The target was a resolvase/invertase-type recombinase catalytic domain-containing protein from Eubacteriales, possibly just one domain of it: MEHKRTWIYCRVAYPDAHALASQQAALEAFAEKQGFEIAGTTAEQAGRLDFSRRGLTEVSNAVDAGEVDLLLVANLSRLGRDVVKTDAYLRWLEDRLVEVVCADGMVPQTATEILHELMKASVAN

The starting binder was a nanobody, numbered here sequentially along its chain: DVQLVESGGGLVQPGGSLRLSCAASESISSINKLAWYRQGPGEQRELVAVITSEGKTHYADSVKGRFTISRDNAKNMVYLLMSNLRPEDTAVYYCNRRGREPWGQGTQVTVSS

Co-folded model of the target and the binder:
């Protein structure tokens, strides 16, 4: 059985090594439970609105190389808080045949659903 | 553990067509993503096309509309139909499982007048 090659992406907005490590450990445990093969992990401190950030660029390069089946994040807000840019990134991944899984629930399919999820994560964050 | 052997390359004129074949040593029915890559002289290997077990495809922008990837699980074959070939399509073409080692020897495509 061929396992999904999974890239784990972790992000915190402010310096908090414990929060970042906890996010990564939870996602690694989630991937193991689901039978996902961890192909790479990116963890960074970066602002929620910068879609040109180093860590996300690293993910995008792996996706473009055809090396990723699935992107795993704790919640949608880890990708960013801008609804339009988040939707564009999700569509970019879909075009490259990359599934997105959020450990906290289901991935939104529309701009309205994306907005709703980002509002939830803002309150919880 | 699955060997993929490329064939069908050759010399073609600009605007020509060519079909590349990739023969697998074992069943490909359990392999989700199969892909064609290419490497031009002095260049890094780049993704050309991907096909999933469900038949979904993705193409590099440089080949969209000109190339078609397909797979035949019953025959353990992957194909790349190349149309309207350009000199910049000149490369060694490789069939592979999502960029994993090992790589085959590839098949040379040369587009020249």
């Amino acid at each position: 059985m061929e396992h999904k090659r999974t890239w784990i992406y972790c992000r915190v907005a402010y310096p908090d090594a414990h929060a970042l490590a906890s996010q990564q450990a939870a996602l690694e445990a989630f991937a193991e439970k689901q039978g996902f093969e961890i192909a790479g992990t990116t963890a960074e401190q970066a602002g929620r609105l910068d879609f040109s950030r180093r860590g996300l660029t690293e993910v995008s390069n792996a996706v473009d190389a055809g090396e990723v089946d699935l992107l795993l994040v704790a919640n949608l807000s880890r990708l960013g808080r801008d609804v339009v840019k988040t939707d564009a990134y999700l569509r970019w991944l879909e075009d490259r045949l990359v599934e997105v899984v959020c450990a906290d629930g289901m991935v939104p399919q529309t701009a309205t659903e994306i907005l709703h999820e980002l509002m939830k994560a803002s309150v919880a964050n | 553990d699955v060997q993929l052997v490329e064939s069908g390359g050759g010399l073609v004129q600009p605007g020509g067509s060519l079909r590349l074949s990739c023969a697998a040593s074992e069943s490909i029915s359990s392999i989700n993503k199969l892909a064609w890559y290419r490497q031009g002289p002095g260049e890094q290997r780049e993704l050309v096309a991907v096909i999933t077990s469900e038949g979904k495809t993705h193409y590099a922008d440089s080949v969209k509309g000109r190339f078609t990837i397909s797979r035949d699980n019953a025959k353990n074959m992957v194909y790349l139909l190349m149309s309207n070939l350009r000199p910049e399509d000149t490369a060694v073409y490789y069939c592979n499982r999502r960029g994993r080692e090992p790589w085959g020897q590839g098949t040379q495509v040369t587009v020249s007048s």

The site took in the target's N-terminus from Met1 to Arg5, the loop residue Glu37, the stretch from Asp64 to Asp69, and Asp95 to Leu97 at the end of a helix. It was rich in acidic side chains, with Leu97 offering a nonpolar patch. All structures and effects on binding described here came from computation, and none was measured.

In the starting design, which served as the first reference, CDR1 placed Asn32 by the target's Glu2 and Lys33 by its Asp69. Val50, Lys56 and His58 of CDR2 gathered around the target's Leu97, while framework Tyr37 hydrogen-bonded to the backbone of its Ala65. Arg97, Arg98 and Arg100 of CDR3 formed salt bridges among the target's Glu2, Glu37 and Asp69.

The first round tried Gly99Lys in CDR3, and computed binding stayed about level. The glycine had made no lasting contact, whereas the lysine formed a salt bridge with the target's Glu67. An exposed ion pair may barely repay the cost of shedding water, and the reference was unchanged.

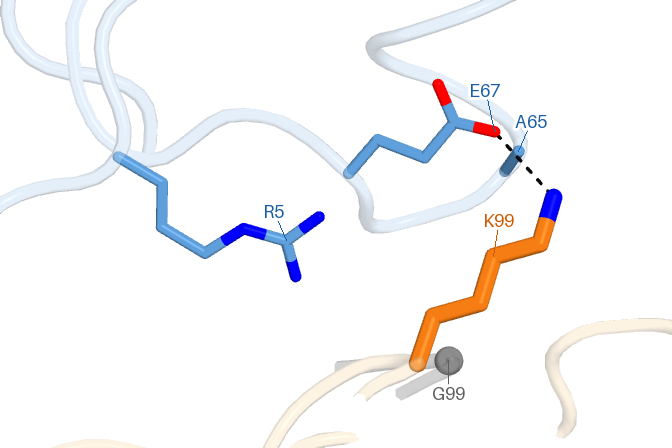
Gly99Lys near the target's Arg5, Ala65 and Glu67, with the old side chain in gray, the new one in orange and target residues in blue. These views use one predicted model apiece and draw its polar contacts as dashes; only those that persist from model to model count as bonds in the text.

With Gly99Leu in round two, computed binding went down sharply. The nanobody could no longer be placed reliably, so there were no new contacts to inspect. Since lysine had fitted here, the trouble may have been a branched, nonpolar group beside the target's charged Glu67.

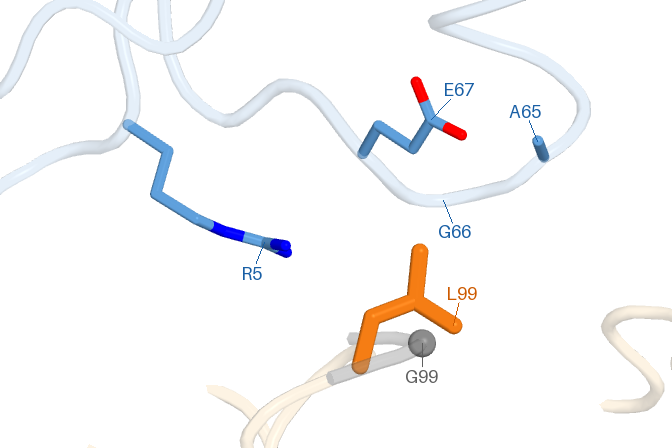
Gly99Leu with the target's Arg5, Ala65, Gly66 and Glu67.

Round three brought Lys56Tyr to CDR2, and the modelled interaction got much weaker. The lysine had rested against the target's Leu97, but the variant had no dependable binding mode. Perhaps a rigid ring could not fit where a flexible chain had lain.

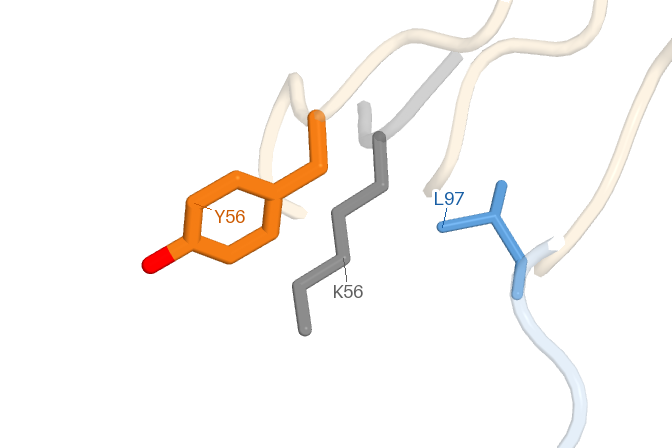
Lys56Tyr beside the target's Leu97.

Round four combined Asn32Tyr/Gly99Lys, and computed binding went up. Tyr32 kept the backbone hydrogen bond to the target's Glu2 and added contact with its Asp69. Lys99 lay along the target's Glu67 in a salt bridge, while the binder's Arg100 let go of Arg5 and Glu37. Because Gly99Lys alone had been neutral, the gain probably came from the tyrosine's broader surface, alone or together with the lysine. This became the reference.

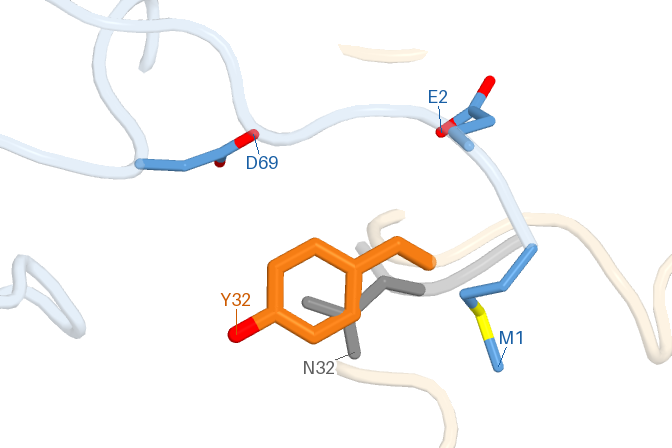
Asn32Tyr with the target's Met1, Glu2 and Asp69.

The modelled interaction got stronger with Arg98Gly in CDR3, the replacement in round five. The arginine had bridged to the target's Glu2 and Asp69, but had also pressed against its like-charged Arg5. Glycine gave up those side-chain contacts and kept the backbone hydrogen bond to Arg5. The binder's Arg100 regained Arg5 and Glu37, and its Ser30 made a main-chain hydrogen bond with Glu2, although Leu47 left the target's Ala65. Relief of crowding and repulsion plausibly outweighed the lost salt bridges, and the variant became the reference.

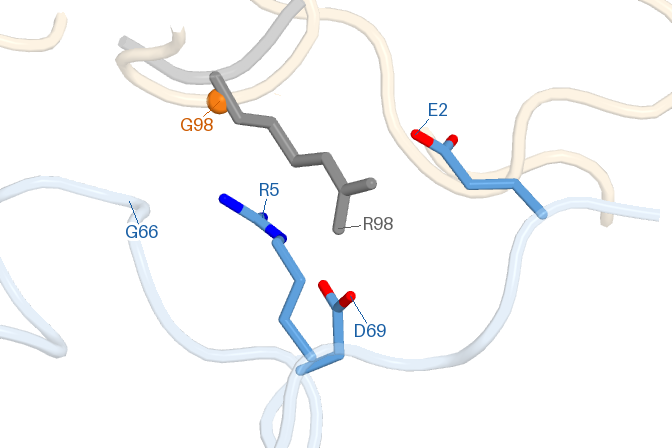
Arg98Gly with the target's Glu2, Arg5, Gly66 and Asp69.

In round six, Arg97Ile in CDR3 sent computed binding down. The salt bridge to the target's Glu2 disappeared, as did the hydrogen bond from the binder's Ser30. Ile97 made a backbone hydrogen bond to the target's Arg5, and the binder's Tyr32 and Ser53 picked up contacts with Glu2, but these apparently did not compensate.

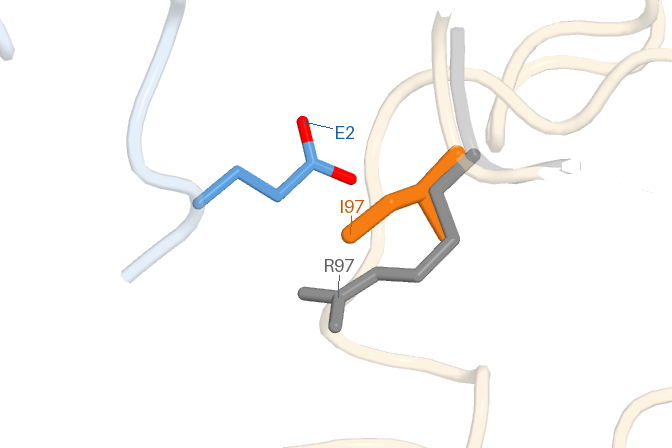
Arg97Ile near the target's Glu2.

Lys56Met, in round seven, left the modelled interaction essentially unchanged. In this reference the lysine only grazed the target's Leu97, and methionine did the same. The charge therefore seemed dispensable when the chain stayed slender and flexible. The lysine was retained.

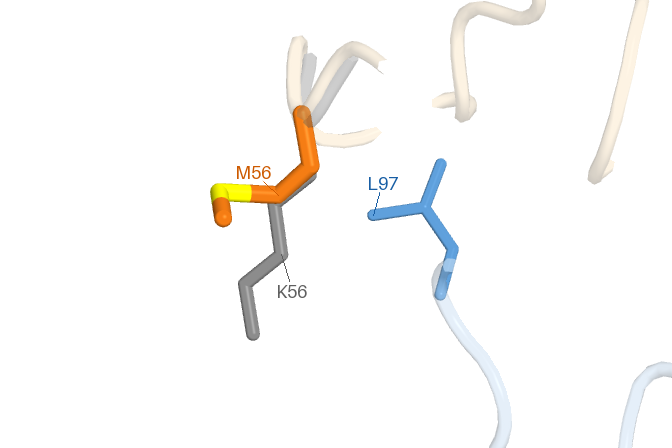
Lys56Met next to the target's Leu97.

Round eight tested Arg100Ser in CDR3, and the modelled interaction got weaker. The arginine had lain against the target's Arg5 while reaching both Glu2 and Glu37, whereas serine held on to nothing. The binder's Ser30 and Arg97 also lost their bonds to Glu2, despite new contacts from Tyr32 and the Arg97 backbone. At this position, pairing with the acids seemed worth the nearness of a like charge.

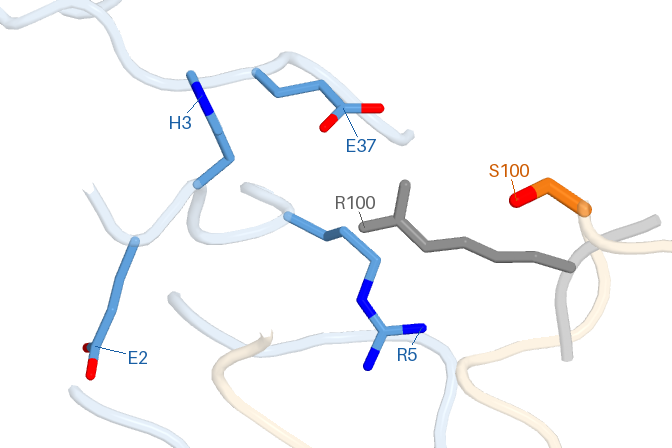
Arg100Ser with the target's Glu2, His3, Arg5 and Glu37.

Computed binding went down steeply with Tyr32Gln in round nine. Tyrosine had covered the target's Asp69 and bonded to Glu2 through the backbone, but glutamine merely brushed Met1 and Glu2. The binder's Ser30 lost its hydrogen bond too, while Lys56 settled against the target's Leu97. The smaller amide apparently could not hold CDR1 against the target's N-terminus as well.

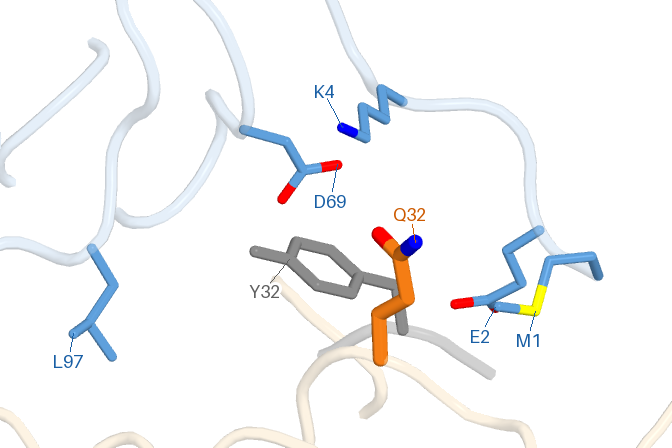
Tyr32Gln with the target's Met1, Glu2, Lys4, Asp69 and Leu97.

Round ten put Tyr32Arg at the same position, with no real change in computed binding. Arginine preserved the contacts with the target's Glu2 and Asp69, added a hydrogen bond to the Glu2 backbone and reached Met1 and Lys4. The binder's Ile31 also met Glu2. Repulsion from Lys4 may have cancelled these gains, and tyrosine stayed in the reference.

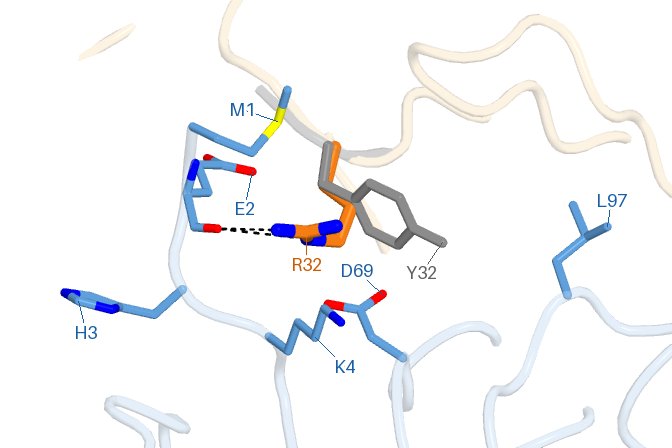
Tyr32Arg among the target's Met1, Glu2, His3, Lys4 and Asp69.

Round eleven reversed a charge with Lys99Asp, and the modelled interaction held steady. Aspartate still touched the target's Glu67, now as a like charge instead of a salt-bridge partner. This suggested that the ion pair contributed little, perhaps because water screened it. The replacement was not adopted.

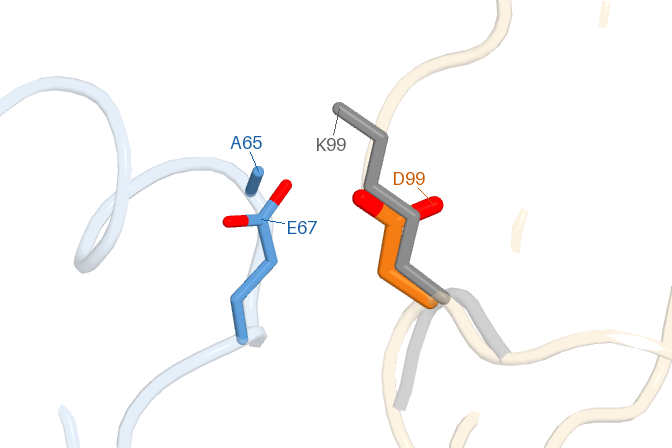
Lys99Asp with the target's Ala65 and Glu67.

Lys33Ile/Thr57Trp, spanning CDR1 and CDR2 in round twelve, made the modelled interaction far weaker. Lys33 had formed a salt bridge with the target's Asp69 and hydrogen bonds to the backbone of Val68 and Leu97, while Thr57 had only skimmed Leu97. No reliable complex emerged. Isoleucine could supply none of the lysine's polar bonds, but the bulky tryptophan may have shared the blame.

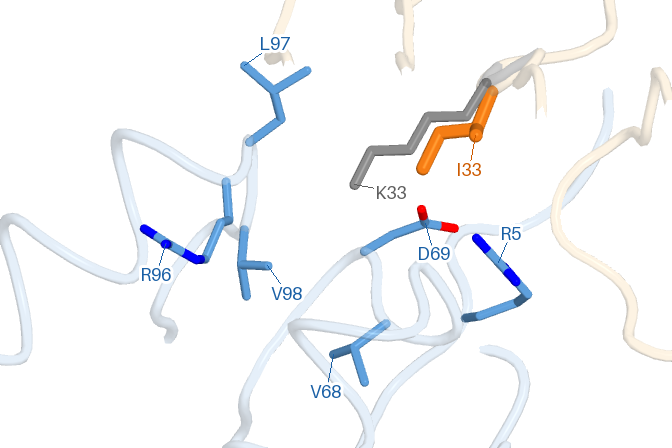
Lys33Ile laid onto the earlier design's pose, with the target's Val68, Asp69, Arg96 and Leu97.

Round thirteen made the single replacement Lys33Glu, and computed binding went far down. Again the binder found no settled position. A carboxylate would face the target's Asp69 and could not donate hydrogen bonds to the nearby backbone carbonyls, so this pocket appeared to need a positively charged donor.

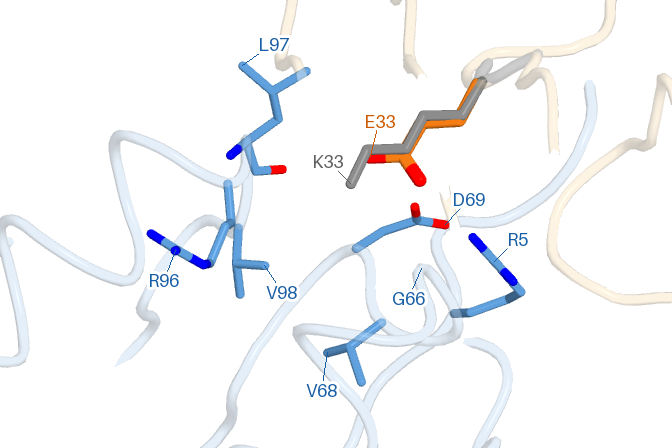
Lys33Glu laid onto the earlier design's pose, with the target's Gly66, Val68, Asp69 and Leu97.

With Arg97Ser in round fourteen, the modelled interaction got considerably weaker. Serine made only glancing contact with the target's Arg5, and both the salt bridge and the binder's Ser30 hydrogen bond to Glu2 were gone. Isoleucine had lost the same bonds at a smaller cost, which hinted that side-chain bulk also mattered here.

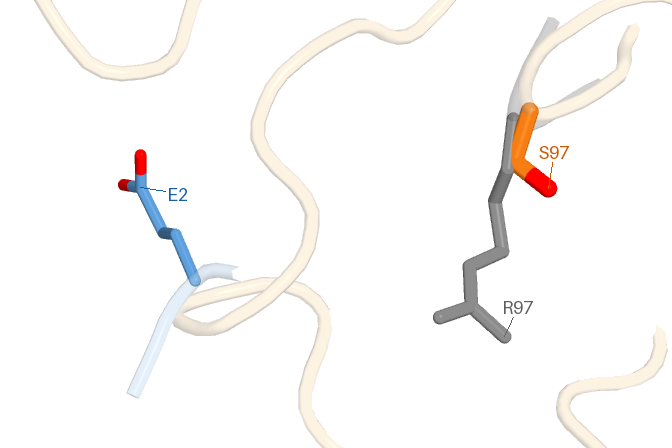
Arg97Ser near the target's Glu2.

Round fifteen tried His58Tyr in CDR2, and computed binding was about the same. Tyrosine lay against the target's Arg96 and Leu97 as histidine had, but dropped the hydrogen bond to the Asp95 backbone. The binder's Ser30 bond also lapsed. Ring contact seemed to be the main job here, and histidine was kept.

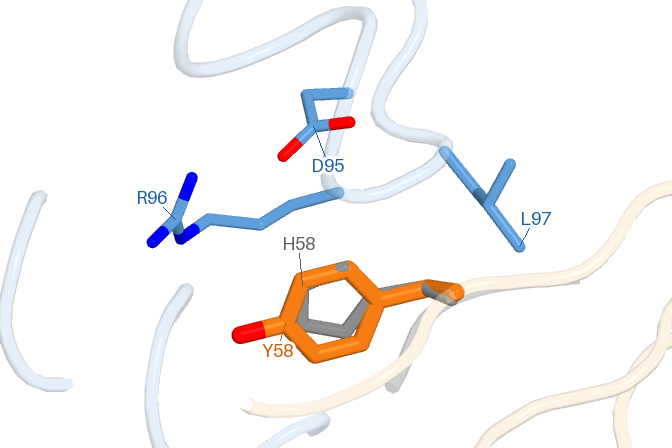
His58Tyr with the target's Asp95, Arg96 and Leu97.

The pair Tyr32Ser/Arg97Lys, in round sixteen, drove computed binding down a long way. Both original residues had engaged the target's Glu2, and Tyr32 had also covered Asp69. The variant gave no trustworthy arrangement, so its contacts could not explain the loss, nor could the two effects be separated.

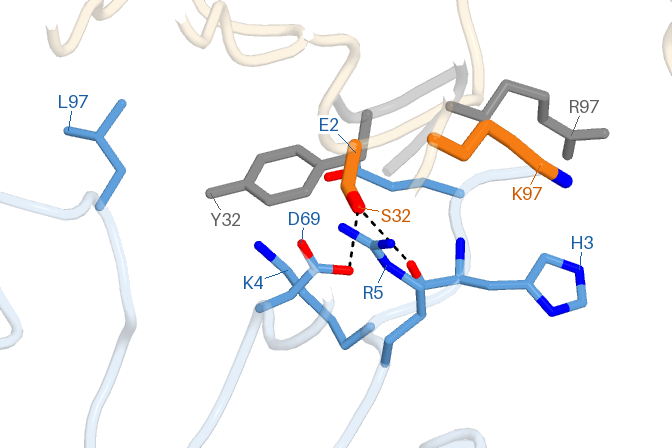
Tyr32Ser/Arg97Lys with the target's Glu2, His3, Lys4, Arg5 and Asp69.

In round seventeen, Arg97Lys/Arg100Met left the modelled interaction much weaker. The arginines' salt bridges to the target's Glu2 and Glu37 vanished, with Lys97 just grazing Arg5 and Met100 just grazing Glu67. Keeping a positive charge at 97 did not preserve its bridge in this setting, though either replacement could have driven the decline.

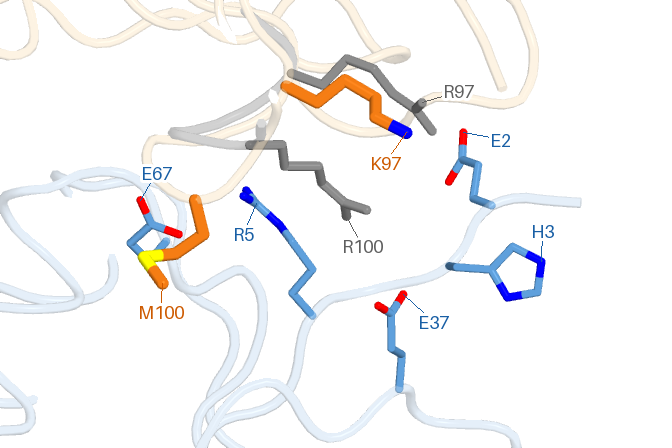
Arg97Lys/Arg100Met with the target's Glu2, Arg5, Glu37 and Glu67.

Round eighteen paired Arg97Trp/Lys99Asn, and computed binding hardly moved. Tryptophan lost the salt bridge to the target's Glu2 and only skimmed Arg5, while asparagine hydrogen-bonded to Glu67 in place of the ion pair. The binder's Ser53 bonded to Glu2 as Ser30 let go, and Lys33 reached the backbone of the target's Arg96. The bridge from 97 was thus not indispensable, perhaps because a large side chain or the rearranged bonds made up for it. The reference stood.

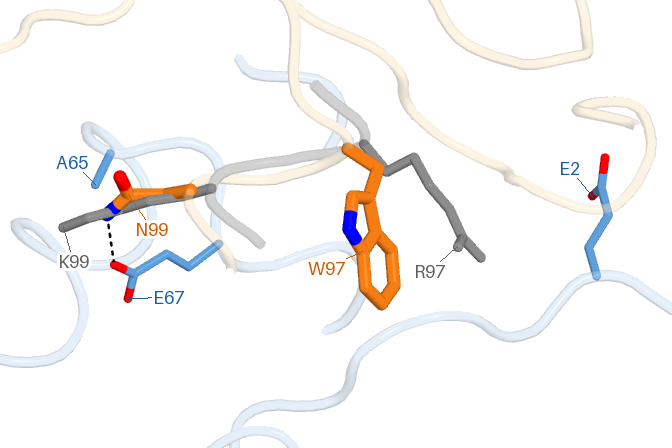
Arg97Trp/Lys99Asn with the target's Glu2, Ala65 and Glu67.

Thr52Val in CDR2 came in round nineteen, and computed binding went up. Both residues sat against the target's Leu97, but valine offered a methyl group in place of a hydroxyl, probably a better match for leucine. The binder's Lys33 also shifted, gaining a hydrogen bond to the Gly66 backbone while giving up Leu97 and its close packing against Asp69, though the salt bridge remained. This variant became the reference.

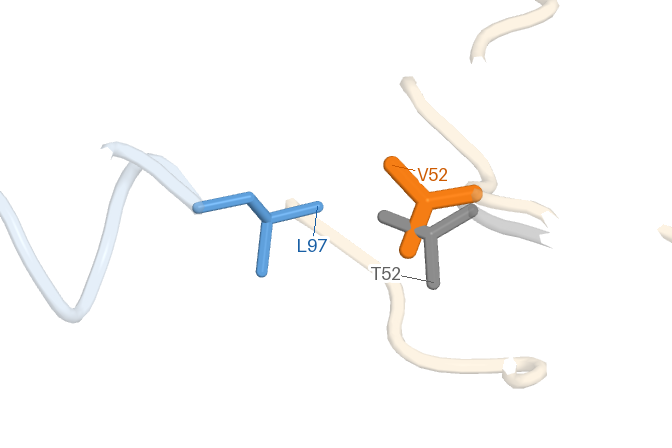
Thr52Val against the target's Leu97.

The best design overall carried Asn32Tyr/Thr52Val/Arg98Gly/Gly99Lys, with a confidently modelled interface and computed binding far above that of the start: DVQLVESGGGLVQPGGSLRLSCAASESISSIYKLAWYRQGPGEQRELVAVIVSEGKTHYADSVKGRFTISRDNAKNMVYLLMSNLRPEDTAVYYCNRGKREPWGQGTQVTVSS

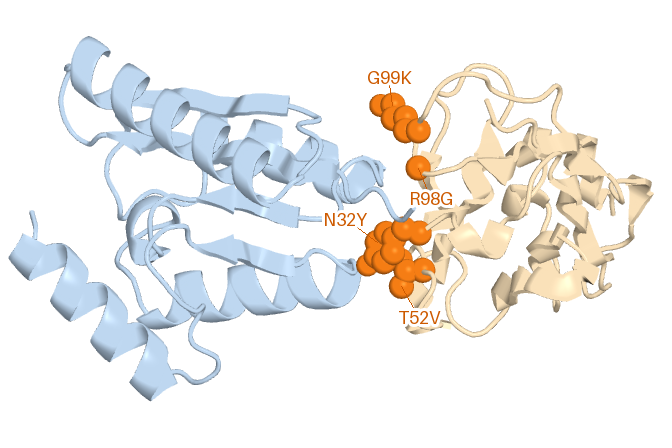
The whole final complex, with the target in pale blue, the binder in pale orange and the side chains that differ from the start as orange spheres.

Taken together, the predictions favored positive charge at particular places on this acidic site. The binder's Lys33 paired with the target's Asp69 and bonded to nearby backbone, and Arg100 reached the target's Glu37. Position 32 did best with a large side chain, tyrosine or arginine, lying over Asp69. Arginine was the safest choice at 97, although tryptophan was tolerated alongside Asn99. At 98, glycine was preferred to arginine, keeping the backbone bond without crowding the target's Arg5.

Around the target's Leu97, the predictions favored nonpolar contact from Val50 and Val52, a flexible chain at 56 and a ring at 58, with framework Tyr37 and Leu47 meeting the target's Ala65. Position 99 accepted glycine or polar side chains of either charge. The replacements to avoid were an acid at 33, glutamine at 32, tyrosine at 56, serine or isoleucine at 97, leucine at 99 and serine at 100.